# Shaping an antibody against a Laribacter DUF3168 protein

The target is a DUF3168 domain-containing protein from Laribacter hongkongensis.

Target sequence: MASPEEKLVAAVSPLCAGRLFPDFAPLGTLRPYAIWQQVGGTDVVFVDGDTADQLGVRFQIEVWADTRQQASMLMRQIAATLSAPPVLAESQGGAAARTDDANLRGSMQDFIIWGDA

The binder is an antibody Fv with this starting sequence: VH: DVQLQESGPSLVKPSQTLSLTCSVTGDSITRGFWSWIRKFPGNRLEYMGYVWLFGITYYNPSLKSRISITRDTSKNQYYLDLNSVTTEDTATYYCANTFRGYWGQGTLVTVSA VL: DIVLTQSPATLSVTPGNSVSLSCRASQSVYIELHWYQQKSHESPRLLIKFASILESGIPSRFSGSGSGTDFTLSINSVETEDFGMYFCQQVYGDDFTFGGGTKLEIK

Predicted structure:
Amino acid sequence: MASPEEKLVAAVSPLCAGRLFPDFAPLGTLRPYAIWQQVGGTDVVFVDGDTADQLGVRFQIEVWADTRQQASMLMRQIAATLSAPPVLAESQGGAAARTDDANLRGSMQDFIIWGDA
Amino acid sequence: DVQLQESGPSLVKPSQTLSLTCSVTGDSITRGFWSWIRKFPGNRLEYMGYVWLFGITYYNPSLKSRISITRDTSKNQYYLDLNSVTTEDTATYYCANTFRGYWGQGTLVTVSA
Amino acid sequence: DIVLTQSPATLSVTPGNSVSLSCRASQSVYIELHWYQQKSHESPRLLIKFASILESGIPSRFSGSGSGTDFTLSINSVETEDFGMYFCQQVYGDDFTFGGGTKLEIK
């Protein structure tokens, strides 16, 4: 009975000590942290013999850390957790390395998560 | 089954360091967040801090430089050091993994001359 | 800092009746809110995680709802073993704070 967004938050927030934010992290957020965004369309799937609807939502998750090792390891943990029950997310490509103007190290990866509408 | 057990002194004098050990069985402390939480007289709970993968720590700002949380992964133990204690640090101290719902039984530490 | 305000401070109820306990956050914590029960001389017991997910082994008469700033723990048909303290905890952002608690007692 959980939406895709609720599944994402419940799975990922424990991995980053609650530092999981939609769109952007507040100024001064301790590292490492993660942000998430919906980056793709929303699919509706009818269940055979049932009128219940499912949503498939594509999320992009970015992890930001002080070192490449921290960013990579945290993203691997996120991907492993999202791919397992109960979420069973579909990973979309491999993690991409990022840097920003604050000399932080990022990792970015997309996931499709299915849940209730 | 995962079990957490606090150990250490039950009485500490003002200005000394309070040192506690949490022994964990049934899970590895190399995964997740391993915390210290205390309960003051009057039922107020305070989250003190945690240690995480790579040894990354978080400390409650109210405890600032007085607190240190460390671990020994070979013993599957993690530790609390709270420096310069006062009588206001008298509390029941818990080790916990709150995201997983694991708590130790708690140990009362009294700070008294 | 995120402040959690629990109300009421004390709630008196006759066993068999239903109750709701409130936790209000000073800013949005989305669904990152846990509920604990603590009886005298015991460790806290996790009841509800992420606002609404019932922890394994907790009776189904317990339920949680809410998101953002307003959260409710509901107990349908209170039983005598349910009396004690109830705390909410937020796990959003940089610090984890607890509410001041609600004491559930027999009327």

The site runs from a helix (E6 to C16) through a loop (A17 to R19) into a strand at F21. It also takes in loop residues L30 and P32 and a second helix (Q69 to L74).

The prefixes H: and L: mark the binder's heavy and light chains, and unprefixed residues belong to the target. Numbering is sequential along each chain and follows no antibody scheme. All structures and effects on binding are computed predictions, not measurements. Each mutant is built from and compared with the reference, the best design so far.

## Mutant 1

Problem: Is H:Y50→D/L:Y30→M predicted to bind more strongly than the starting design?

Solution: No, much more weakly. In the reference, H:Y50 lies against A17 and hydrogen-bonds to R19, while L:Y30 touches V9. The mutant has no reliable pose. A new charge beside nonpolar A17 or the lost ring beside V9 could be responsible, but the pair cannot be separated.

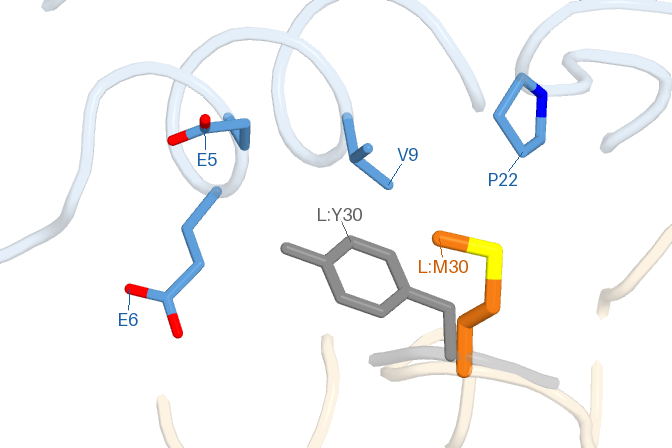
L:Y30→M near E5, E6, V9 and P22, with the old side chain gray, the new one orange and target residues blue. Throughout, dashed lines are the polar contacts of just the one model drawn; a bond that most other predictions lack is treated as absent in the text.

## Mutant 2

Problem: With L:F50→L, would the binder be expected to hold the target more firmly?

Solution: No, far less firmly. The CDR-L2 ring covers A10, S13 and P14 on the first helix, and with leucine the complex cannot be placed with confidence. Both residues are hydrophobic, so the broad, flat shape of phenylalanine probably matters over these small side chains.

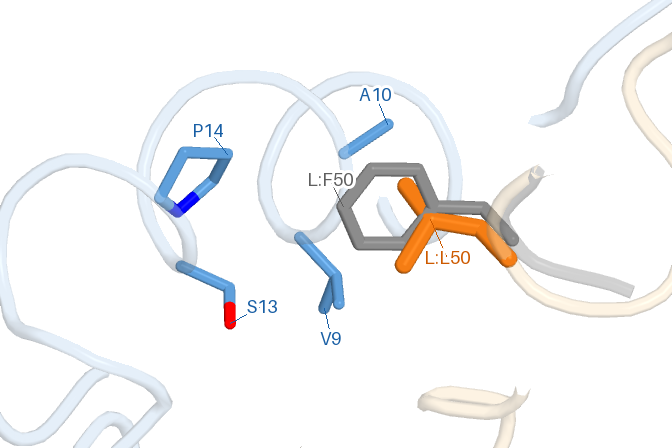
L:F50→L laid onto the reference pose, beside V9, A10, S13 and P14.

## Mutant 3

Problem: How does H:F54→Y/L:Y30→T affect predicted binding?

Solution: It probably underperforms the reference by a wide margin. H:F54 rests on Q69, Q70 and M73, and L:Y30 on V9, but the mutant's pose is uncertain. This is a second large setback involving L:Y30, which suggests its ring is useful, though both mutants carry another substitution.

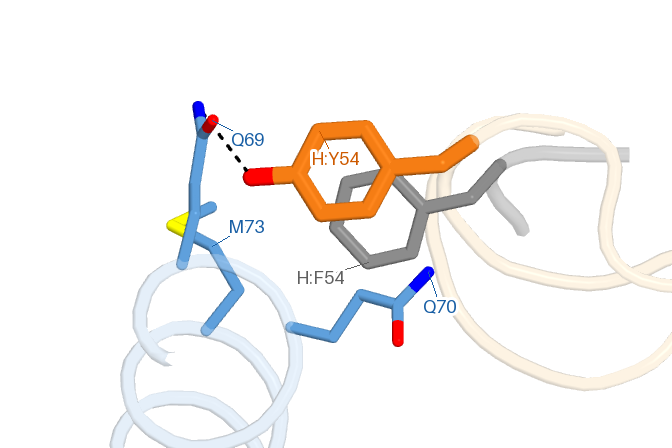
H:F54→Y beside Q69, Q70 and M73.

## Mutant 4

Problem: Imagine a binder that differs from the reference only by L:G93→H/L:F96→M. How would its predicted affinity compare?

Solution: It would be much lower. In CDR-L3, L:G93 makes a backbone-to-backbone hydrogen bond with G18, and L:F96 leans on A17. No dependable pose remains. Histidine may crowd this close approach, or flexible methionine may be a poor substitute for a ring.

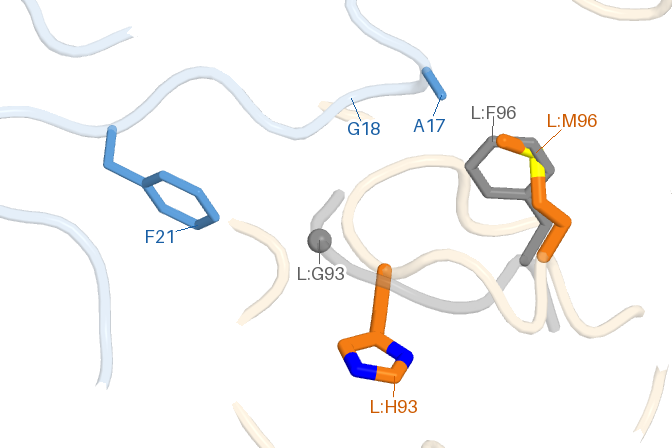
L:G93→H/L:F96→M near A17, G18 and F21.

## Mutant 5

Problem: Is L:E32→S a stronger predicted binder than the reference?

Solution: Yes, much stronger, and it becomes the reference. The CDR-L1 glutamate presses on V9 and hydrogen-bonds to S13, whereas serine only grazes them. Elsewhere, L:D94 gains a hydrogen bond to the backbone of L30. Holding a charge against a largely nonpolar helix face plausibly costs more than one hydrogen bond repays.

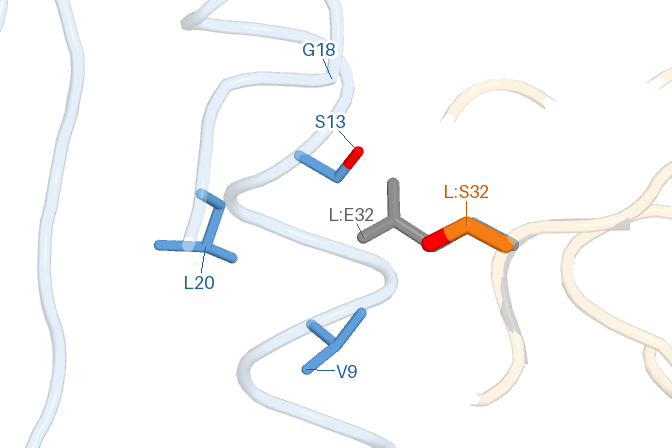
L:E32→S near V9, S13, G18 and L20.

## Mutant 6

Problem: Would H:F99→Y/L:I31→L be expected to tighten the binder's hold?

Solution: No, the predicted hold is far looser. H:F99 in CDR-H3 sits against P14 and A17, and L:I31 against E6 and V9. The mutant yields no trustworthy pose. The added hydroxyl may lack room or a partner, although this pair does not isolate it.

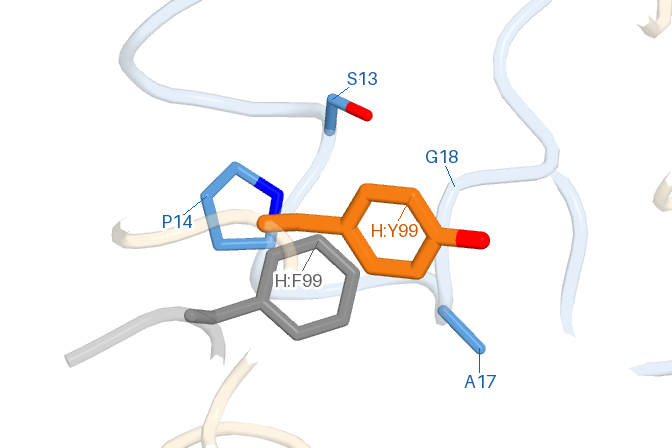
H:F99→Y near S13, P14, A17 and G18.

## Mutant 7

Problem: What is the predicted effect of H:G32→Y/L:F96→H?

Solution: It probably outperforms the reference, and both substitutions carry forward. H:G32 has no lasting contact, while tyrosine reaches L15. L:H96 exchanges phenylalanine's packing on A17 for a hydrogen bond to that residue's backbone.

The neighbors adjust too. H:W52 gains contact with R19 and a hydrogen bond to the L15 backbone, H:F33 leaves L15 and C16, and H:F99 trades A17 for S13. Covering a leucine and satisfying a backbone group could both help, so neither substitution takes sole credit.

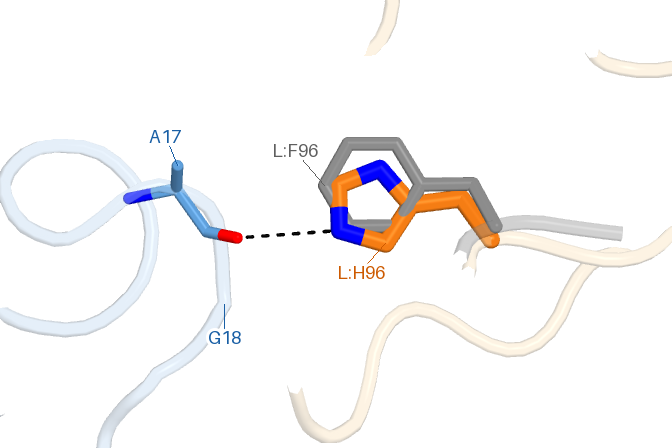
L:F96→H beside A17 and G18.

## Mutant 8

Problem: Suppose the only change is H:L53→V. How would predicted affinity compare?

Solution: It would be roughly unchanged, so the reference stays. Leucine in CDR-H2 reaches M73, but the shorter valine makes no steady contact. The H:W52 bond to L15 and the H:I56 contact with P32 also disappear. These interactions appear dispensable.

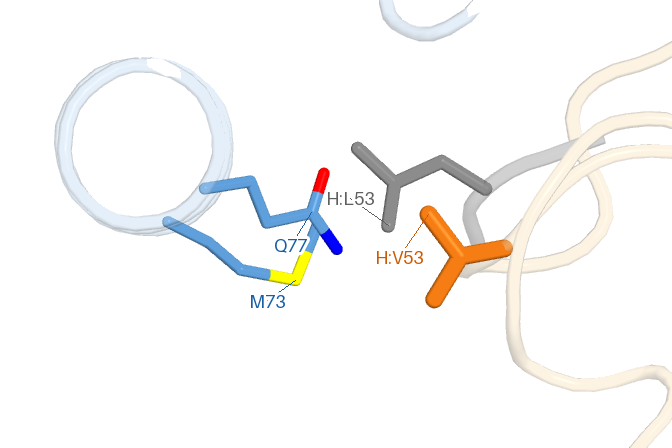
H:L53→V near M73 and Q77.

## Mutant 9

Problem: Is H:L53→H/L:I31→V predicted to be a stronger binder?

Solution: No, it is equivalent and is not kept. Histidine touches M73 as leucine does, while the smaller L:V31 keeps V9 but loses E6. H:W52 gives up its L15 bond and its contacts with A17 and R19, and H:F99 regains A17. Both substituted positions seem to accept some variation.

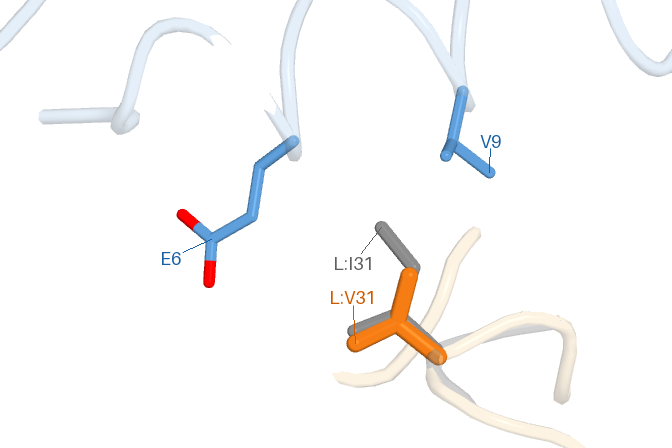
L:I31→V beside E6 and V9.

## Mutant 10

Problem: Given H:W52→L/L:I31→L, would the modelled binder grip more firmly?

Solution: No, about as firmly as before, and the reference stands. Tryptophan bonds to the L15 backbone and touches C16, A17, R19 and P32, of which leucine keeps only P32. L:L31 retains E6 but loses V9. New contacts from H:F99 to A17 and G18, and from L:H96 to A17, may compensate. Tolerance of L:I31→L here points toward H:F99→Y as the problem in mutant 6, though the background differs.

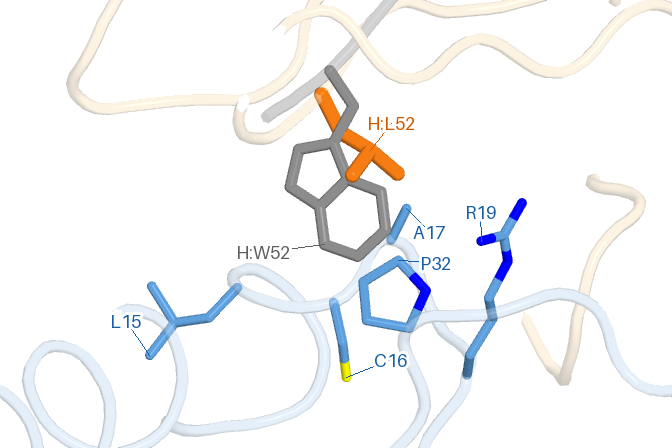
H:W52→L near L15, C16, A17, R19 and P32.

## Mutant 11

Problem: How does H:Y50→A fare in the prediction?

Solution: It probably matches the reference, which is retained. Alanine loses tyrosine's contact with A17 and hydrogen bond to R19. H:W52 also loses its L15 bond and R19 contact, while H:F99 picks up A17. Since the ring is expendable here, mutant 1 more likely suffers from the aspartate or from L:Y30→M.

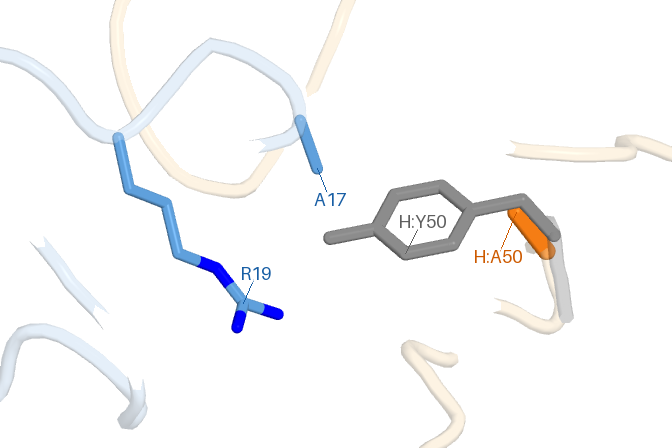
H:Y50→A beside A17 and R19.

## Mutant 12

Problem: Picture the reference with L:V91→L. What affinity is expected?

Solution: A comparable one, so valine stays. Either CDR-L3 side chain only brushes S13 and G18, and H:F99 adds a contact with G18. The extra carbon apparently finds little to cover.

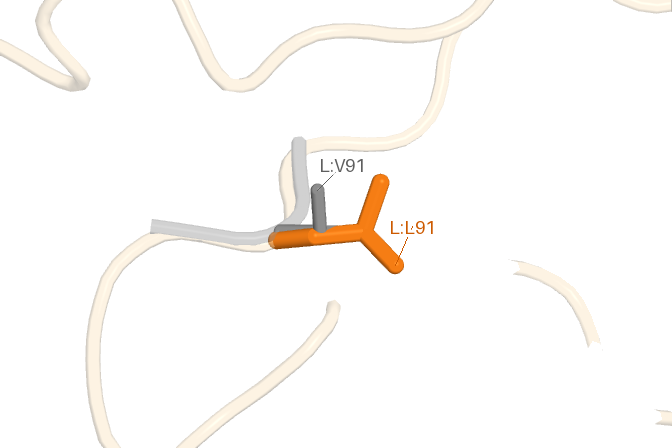
L:V91→L, with no target residue close enough to be drawn.

## Mutant 13

Problem: Is H:W52→L alone predicted to strengthen binding?

Solution: No, it is equivalent and is set aside. Leucine again keeps P32 and loses the L15 bond along with C16, A17 and R19. H:F99 gains A17 and G18, and L:Y30 reaches W36. Despite its broad footprint, tryptophan looks replaceable, perhaps because other residues take up the packing.

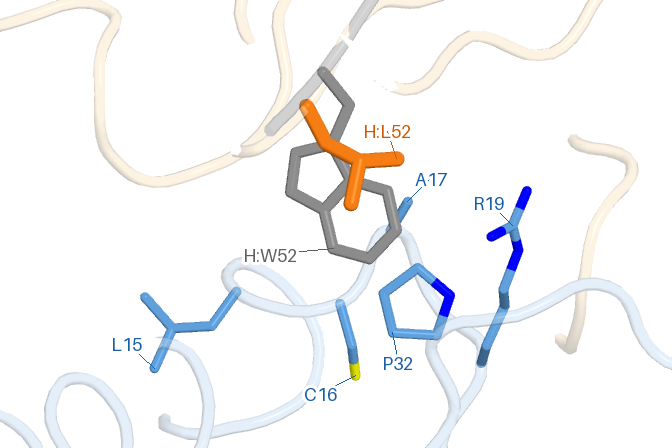
H:W52→L near L15, C16, A17, R19 and P32.

## Mutant 14

Problem: Would H:F54→Y by itself give a firmer predicted hold?

Solution: No, about the same, and phenylalanine remains. Both rings lie on Q69, Q70 and M73, and H:L53 gains Q70. This partly polar patch seems to accept a hydroxyl without rewarding it. That casts suspicion on L:Y30→T in mutant 3, albeit in an earlier background.

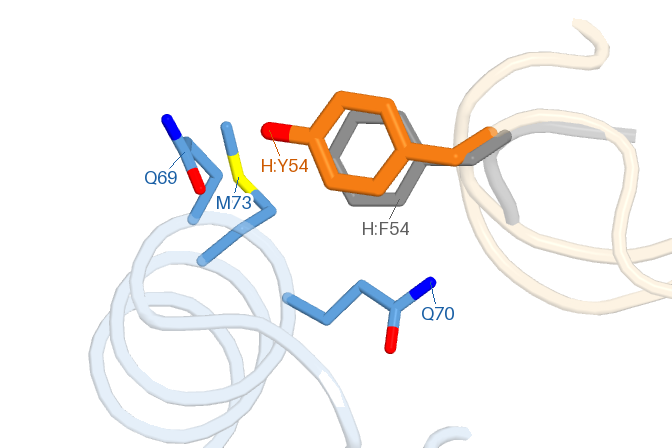
H:F54→Y against Q69, Q70 and M73.

## Mutant 15

Problem: How does H:F33→A/L:D94→N change predicted binding?

Solution: It probably outperforms the reference and replaces it. In CDR-H1, alanine preserves phenylalanine's contact with A17. L:N94 loses aspartate's salt bridge to R19, keeps its packing and backbone hydrogen bond with L30, and adds contact with T29 and a bond to the G28 backbone. H:F99 gains A17 and G18, and L:Y30 gains W36.

Unlike a carboxylate, an amide can donate as well as accept hydrogen bonds, which may suit this loop's backbone. Removing the ring may also ease crowding near A17. The two contributions are not separated.

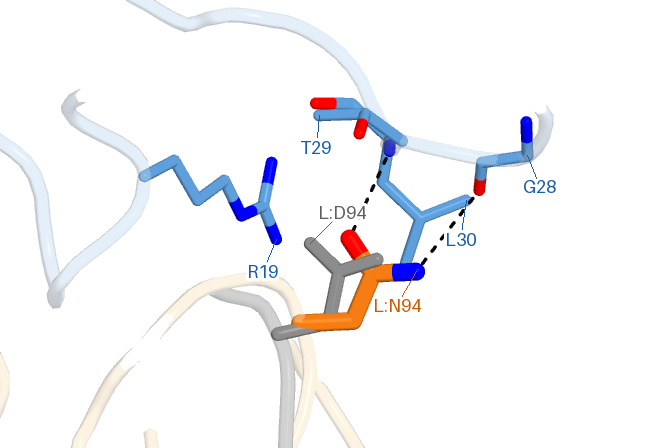
L:D94→N near R19, G28, T29 and L30.

## Mutant 16

Problem: Imagine adding L:V91→T/L:G93→V. How would predicted affinity compare?

Solution: It would be roughly unchanged, and neither is kept. Threonine skims only G18, where valine also skims S13, and L:V93 loses glycine's backbone bond to G18. H:I56 gains Q70, while H:F99 loses S13 and L:I31 loses E6. The G18 bond seems nonessential here, so its loss alone is unlikely to explain mutant 4.

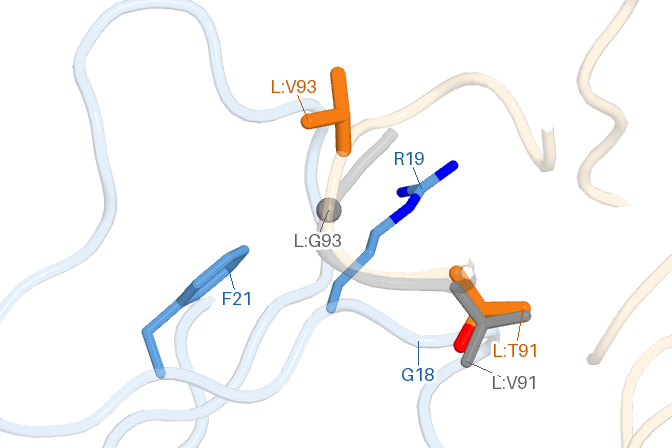
L:V91→T/L:G93→V near G18, R19 and F21.

## Mutant 17

Problem: Is H:F99→I predicted to bind more strongly?

Solution: No, it is equivalent, so the reference holds. Isoleucine keeps P14 and A17 but drops S13 and G18. H:R100 gains P14 as L:F50 loses it. A nonpolar side chain over P14 and A17 seems sufficient, even without a ring.

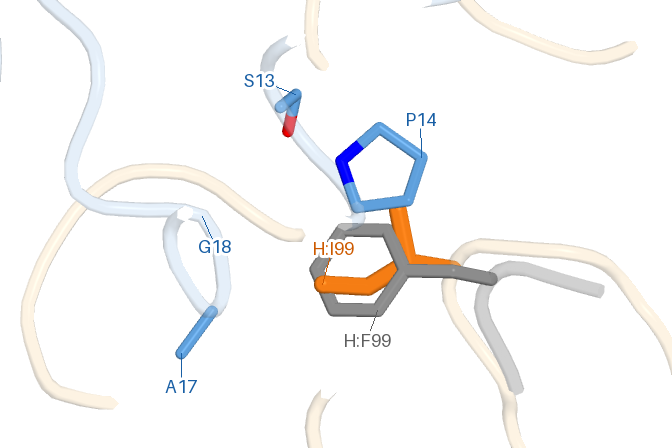
H:F99→I near S13, P14, A17 and G18.

## The resulting design

The best design is mutant 15, which combines L:E32→S, H:G32→Y/L:F96→H and H:F33→A/L:D94→N. It is predicted to bind far better than the start, with a confidently modelled interface.

Final sequence: VH: DVQLQESGPSLVKPSQTLSLTCSVTGDSITRYAWSWIRKFPGNRLEYMGYVWLFGITYYNPSLKSRISITRDTSKNQYYLDLNSVTTEDTATYYCANTFRGYWGQGTLVTVSA VL: DIVLTQSPATLSVTPGNSVSLSCRASQSVYISLHWYQQKSHESPRLLIKFASILESGIPSRFSGSGSGTDFTLSINSVETEDFGMYFCQQVYGNDHTFGGGTKLEIK

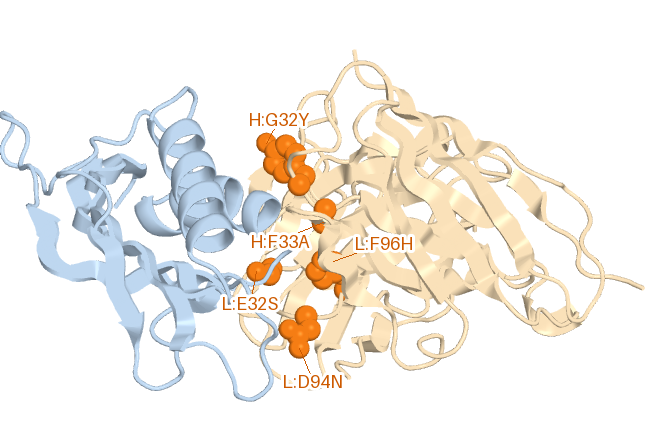
The final complex, with the target pale blue, the binder pale orange and side chains that differ from the start as orange spheres.

## What this target wants from a binder

Along the first helix, the predictions favor nonpolar cover: L:F50 over V9, A10, S13 and P14, H:Y32 over P14 and L15, and phenylalanine or isoleucine at H:99. Beside V9 and S13, small neutral L:S32 is strongly preferred to glutamate.

At the loops, they favor neutral hydrogen-bonding side chains: L:H96 for the A17 backbone and L:N94 for the G28 and L30 backbones, with small H:A33 beside A17. These three and H:Y32 arrive in pairs, so their individual value is uncertain.

H:50, H:52, H:53, H:54, L:31, L:91 and L:93 each accept at least one replacement without predicted gain, so a contact alone does not make a residue essential.

The clearest things to avoid are glutamate at L:32 and leucine at L:50. Paired substitutions also suggest caution about removing the L:Y30 ring, which finally rests on W36, and about H:D50, H:Y99, L:H93 and L:M96.